The target is a bacterial coronafacic acid synthetase, or possibly one domain of it. Its binding site centres on a helix that exposes both hydrophobic and acidic side chains, and the binder is a helical minibinder of 64 residues.

Target sequence: MTTKTEIAERVKGMLVDDLFLADTAEEIGDDAELGTELGMDSVGFVELATIVGEVFEISVSDTDIGQGHFATVRSLTDFIHARLAEKAAPTAVSA

Starting binder sequence: SEDRARLDQLFIRLFGERLPEYRERAGLTEEEERIVDRILREGTDADSLMEVYRFIKKIIRERQ

Co-folded model of the target and the binder:
Amino acid sequence: MTTKTEIAERVKGMLVDDLFLADTAEEIGDDAELGTELGMDSVGFVELATIVGEVFEISVSDTDIGQGHFATVRSLTDFIHARLAEKAAPTAVSA
Amino acid sequence: SEDRARLDQLFIRLFGERLPEYRERAGLTEEEERIVDRILREGTDADSLMEVYRFIKKIIRERQ
Repeated sequence: MTTKTEIAERVKGMLVDDLFLADTAEEIGDDAELGTELGMDSVGFVELATIVGEVFEISVSDTDIGQGHFATVRSLTDFIHARLAEKAAPTAVSA
Repeated sequence: SEDRARLDQLFIRLFGERLPEYRERAGLTEEEERIVDRILREGTDADSLMEVYRFIKKIIRERQ
């Protein structure tokens, strides 16, 4: 089972390597606002949602952005963790 | 999937609308503008626009 610590580390890596929002993952606080403090704009939020869906193999939509799940690393980590737990709990057929 | 397709369509719309802003912020050289123009001539689907997006974002970051 993927831990919240592992998820947060992977999310921060995306913010550095794919979104170019910081120089290092270590400087990104879990509670920093991705929009107002790190400067992510609407295009960046959509790109992050796409990457998260691909990397974690979960379903992500624009509704999830609007519901505040992408506000901080912590909220996004919690969202991903919950979606991964849902995926593991049902007997899902791998596609 | 339908969620991925909706995200792709949203990305195309949002980035397409803001592309001039991104180009201005980056201060692209003539060579860099030719690269962007080449990618866009090949297509304006989500993959092509994401390629342009990443190219421009990296330049903006590197030149801060």

The binder's first helix lies along target V43, V46, A49 and T50 and reaches target S59 to D62. Its third helix meets target E47 and the loop from F20 to D23. All structures here are computed, and each change in binding reflects how a structure prediction model rates the variant's interface, with nothing measured. Each design adds one substitution to the incumbent, the best design so far, and is compared with it.

The first design carries R18Q, in the binder's first helix, and its predicted affinity is about unchanged. The arginine forms a salt bridge with target D41, whereas glutamine hydrogen bonds to target S42, and binder Y53 gains contact with target L19. The salt bridge appears replaceable, but the starting design remains the incumbent.

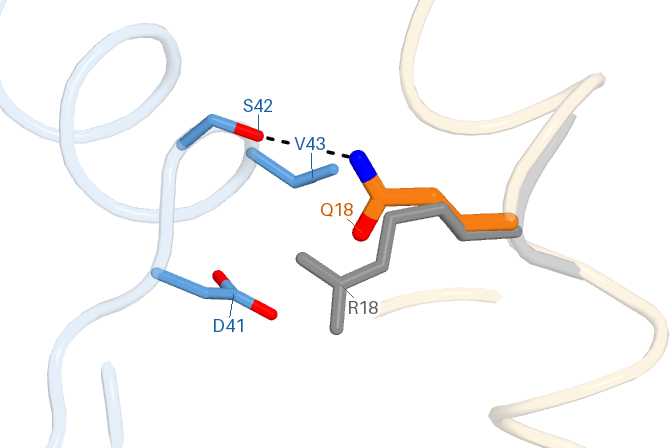
R18Q beside target D41, S42 and V43, with the old side chain gray, the new one orange and target residues blue. The close-ups each come from a single predicted structure, whose polar contacts are dashed; the discussion ignores those that don't recur across predictions.

At the same position, R18M ranks about level with the incumbent and is not kept. Methionine gives up the bridge to target D41 and rests against target V43, as binder Y22 now does too. Hydrophobic contact may make up for the lost charge pair.

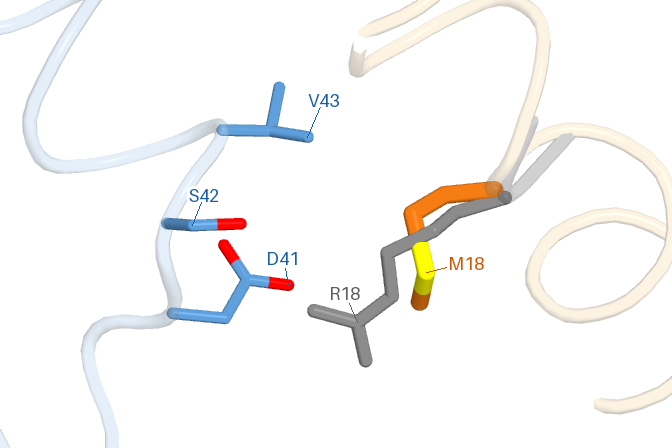
R18M with target D41, S42 and V43.

With F15R, one turn earlier, predicted affinity falls sharply. The phenylalanine covers target V43, and a charged group is probably a poor substitute on that nonpolar surface. The model cannot place this variant reliably, so the arginine's own contacts are unknown.

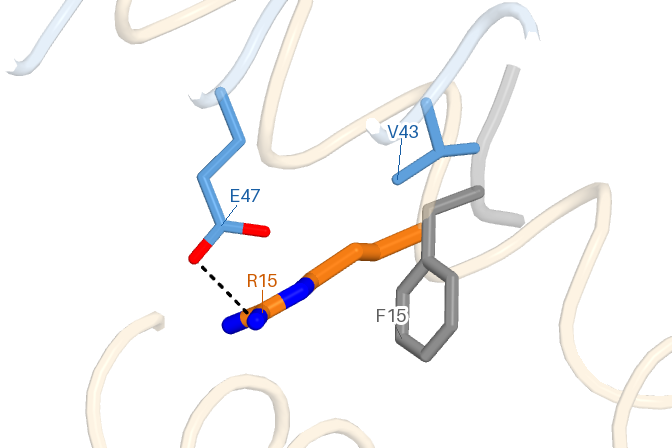
F15R near target V43 and E47.

Next door, L14M makes no real difference to predicted binding. Leucine lies against target S42, and the longer methionine reaches target V46 as well. An added contact does not necessarily improve a design, and the leucine stays.

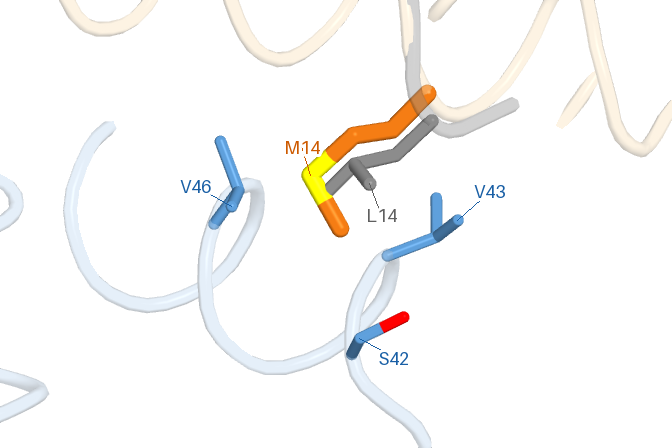
L14M alongside target S42, V43 and V46.

F11I, in the middle of the first helix, makes the design far less likely to bind, by the model. The aromatic ring spans target V43, V46 and E47, while isoleucine reaches only V46. Binder F15 also leaves target V43, and binder R61 loses its hydrogen bond to the backbone of target L21. The shorter, branched side chain seems to disturb how the whole binder sits.

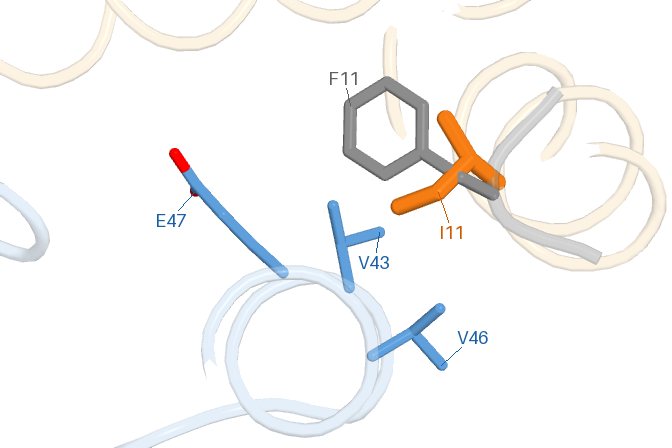
F11I facing target V43, V46 and E47.

Y22F removes a hydroxyl late in the first helix, and predicted affinity holds steady. The hydrogen bond to target D41 disappears, leaving the ring just grazing target D41 and V43. That bond apparently contributes little, and the incumbent stands.

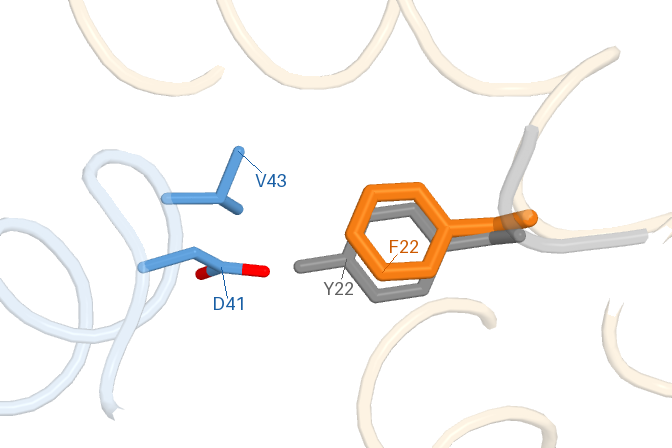
Y22F near target D41 and V43.

In the third helix, K57Y is predicted to weaken binding. Lysine only brushes target L19, F20 and L21, and tyrosine adds a similarly faint touch on target G39, while binder Y22 gains contact with target V43. The ring may bring bulk without finding a snug fit, though the contacts show no clear cause.

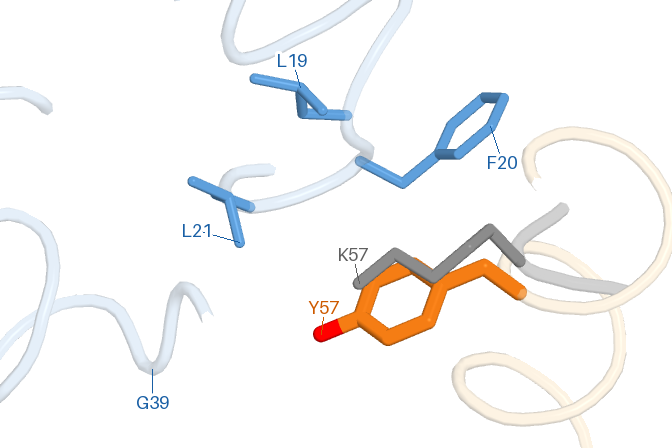
K57Y with target L19, F20, L21 and G39.

When the same position takes K57Q, predicted affinity increases, and this design becomes the incumbent. Glutamine itself only skims target L19 and F20, but binder Y53 now settles against target L19 and binder Y22 against target V43, while binder D3 loses contact with target S61. A modest, neutral side chain may suit this hydrophobic edge better than a charge or a large ring. That is tentative, since each gained contact has appeared separately without benefit.

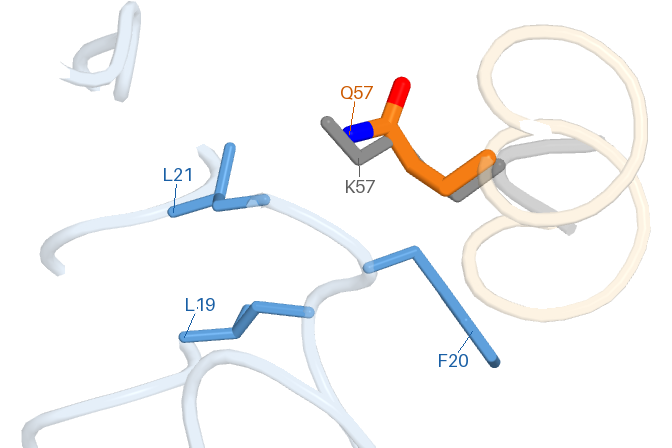
K57Q beside target L19, F20 and L21.

With K57Q carried forward, D8H in the first helix ranks about the same. Aspartate lies at the fringe of target T50, and histidine stays marginal to target T50 and E54. Binder L7 picks up target V60 as binder R4 lets go of target T50, a rearrangement with no evident net gain.

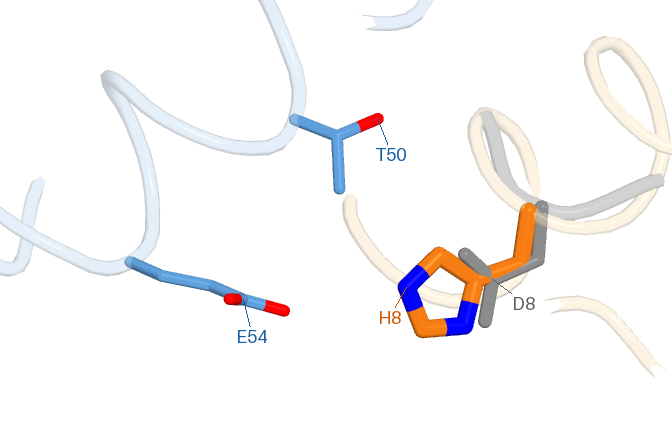
D8H near target T50 and E54.

R18L lowers predicted affinity. In the current incumbent, the arginine hydrogen bonds to target S42. Leucine cannot do so and hardly reaches target S42 or V43, and binder F11 also loses contact with target E47. Since glutamine and methionine are tolerated in the starting design, reach and flexibility may matter more here than charge, although the backgrounds differ.

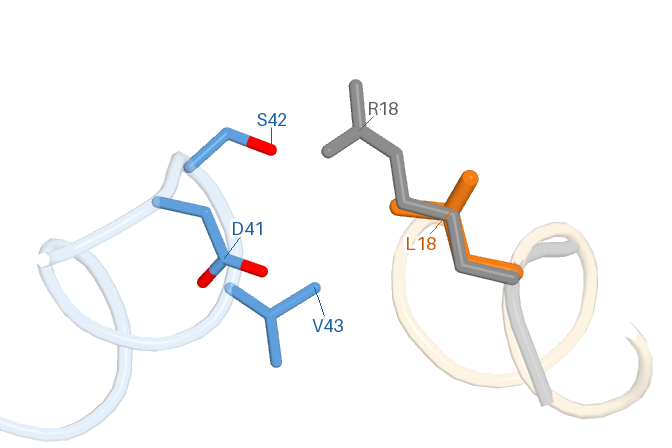
R18L with target D41, S42 and V43.

L7V shortens a side chain early in the first helix, and the design ranks far worse. Leucine fits among target A49, S61 and D62, of which valine retains only S61. Binder L10, L14 and Y53 lose their contacts with target D62, S42 and L19, respectively, and binder D47 comes close to the like charge of target E54. The leucine probably acts as an anchor that positions the rest of the interface.

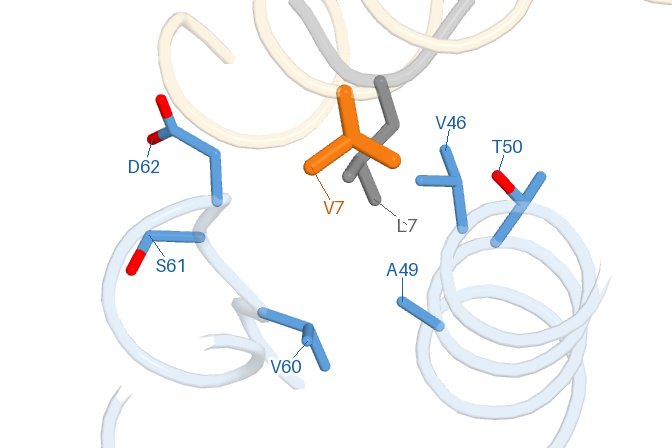
L7V among target V46, A49, T50, V60, S61 and D62.

Near the binder's N-terminus, D3N leaves predicted affinity essentially where it is. Asparagine preserves both the hydrogen bond to target S59 and the contact with target V60, suggesting that the negative charge is unnecessary. Binder R54 gains a salt bridge to target D18, but the K57Q design remains the incumbent.

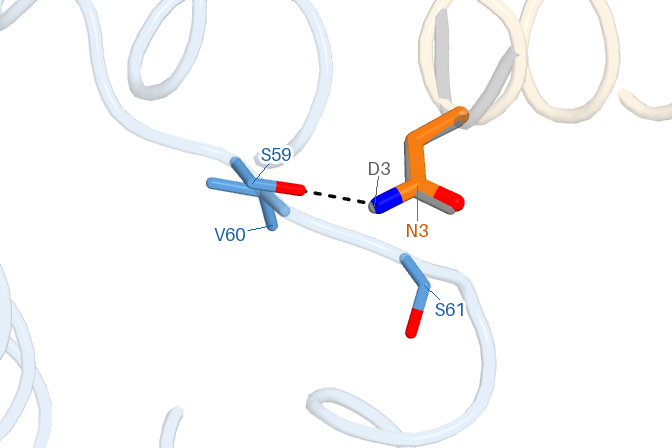
D3N beside target S59, V60 and S61.

With R54N in the third helix, predicted affinity decreases. A salt bridge to target E47 becomes a hydrogen bond from a shorter, neutral side chain. Binder M50 also comes away from target E47, and binder Y53 from target L19. Polarity alone seems insufficient to replace a long, positive side chain next to this glutamate.

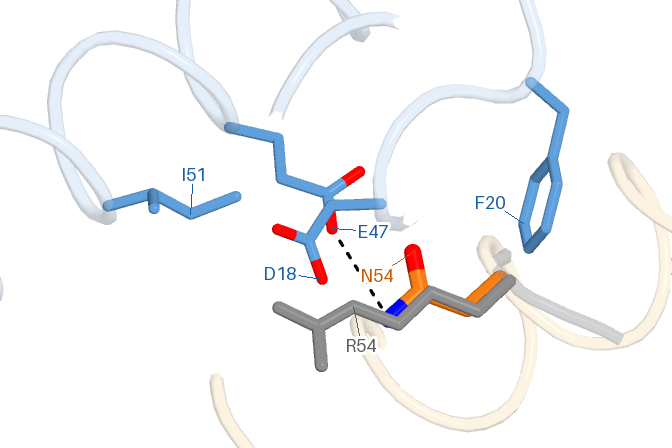
R54N with target D18, F20, E47 and I51.

R6H, in the first helix, is about as likely to bind as the incumbent, by the model, and is not adopted. Arginine pairs with target D62, whereas histidine finds no consistent partner, and binder D3 loses its hydrogen bond to target S59. These peripheral interactions may be worth little because water competes for them.

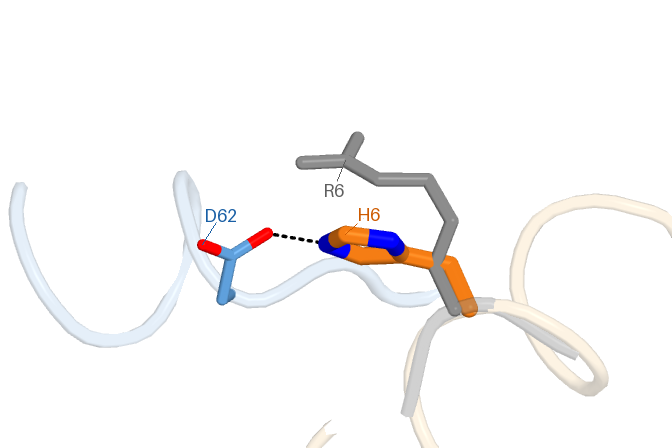
R6H near target D62.

The F11S design ranks worse. Serine hydrogen bonds to target E47 but cannot cover target V43 and V46 as the ring does. Binder F15 loses target V43 while binder R18 gains it, and binder R54 switches its salt bridge from target E47 to D18. Both substitutions at this position point to a need for broad packing, and serine's hydrogen bond may explain why it costs less than isoleucine.

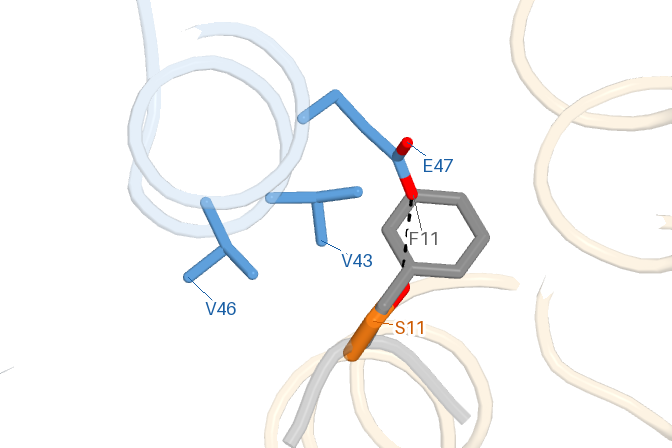
F11S facing target V43, V46 and E47.

R54I puts a hydrophobic side chain in the third helix and is predicted to weaken binding. Isoleucine leans on target F20 but abandons the salt bridge to target E47, and binder F11 slips off target V46. Both the polar and the nonpolar replacement fall short, which suggests that this charge pair matters.

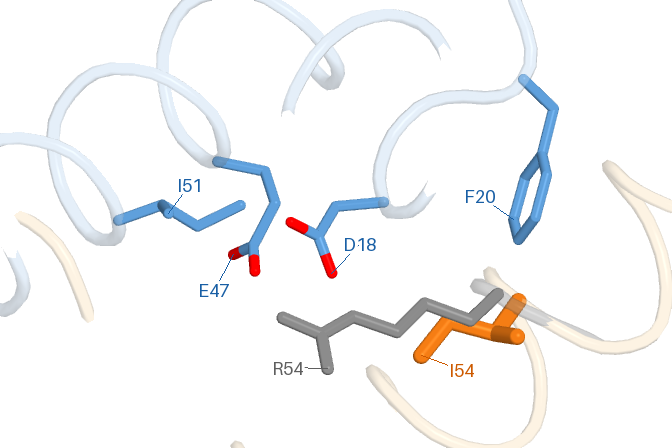
R54I with target D18, F20, E47 and I51.

One turn earlier in that helix, M50R raises predicted affinity and is kept. Methionine simply rests against target E47. Arginine preserves that contact while adding a salt bridge to E47 and a hydrogen bond to target T50. Elsewhere, binder R54 gains a bridge to target D18, and binder F11 loses contact with target V46. The likely advantage is that arginine's long stem packs much as methionine does, while its charged tip complements the acidic surface.

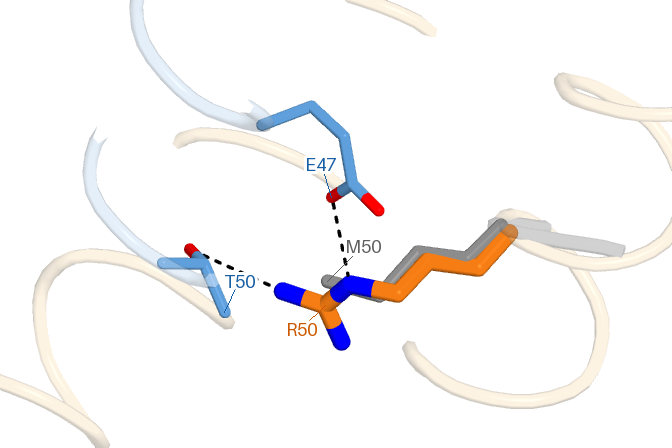
M50R beside target E47 and T50.

The best design overall combines K57Q and M50R. It ranks far better than the start, and the model is confident in its interface.

Final binder sequence: SEDRARLDQLFIRLFGERLPEYRERAGLTEEEERIVDRILREGTDADSLREVYRFIQKIIRERQ

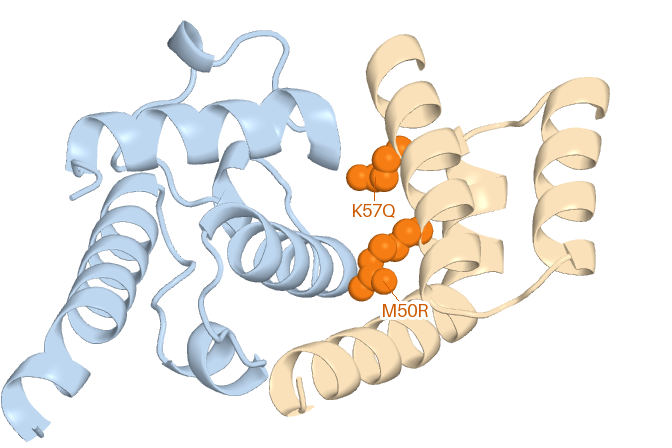
The final complex, with the target pale blue, the binder pale orange and the side chains changed by M50R and K57Q as orange spheres.

Against this target, the predictions favor large hydrophobic side chains along the binder's first helix: leucine at position 7 against target A49, S61 and D62, and phenylalanines at 11 and 15 around target V43. On the third helix, they favor arginines at 50 and 54 to pair with target E47, and a neutral glutamine at 57 beside target L19 and F20. Binder R4, L10, Y53, K58 and R61 also line the interface, but no substitution tests them.

Binder positions 3, 6, 8, 14 and 22 tolerate the replacements tried, and position 18 appears to prefer a long, flexible side chain. By the model, the changes to avoid are shrinking binder L7 or F11, putting a charged arginine at 15, placing leucine at 18 or a bulky ring at 57, and removing the positive charge at 54.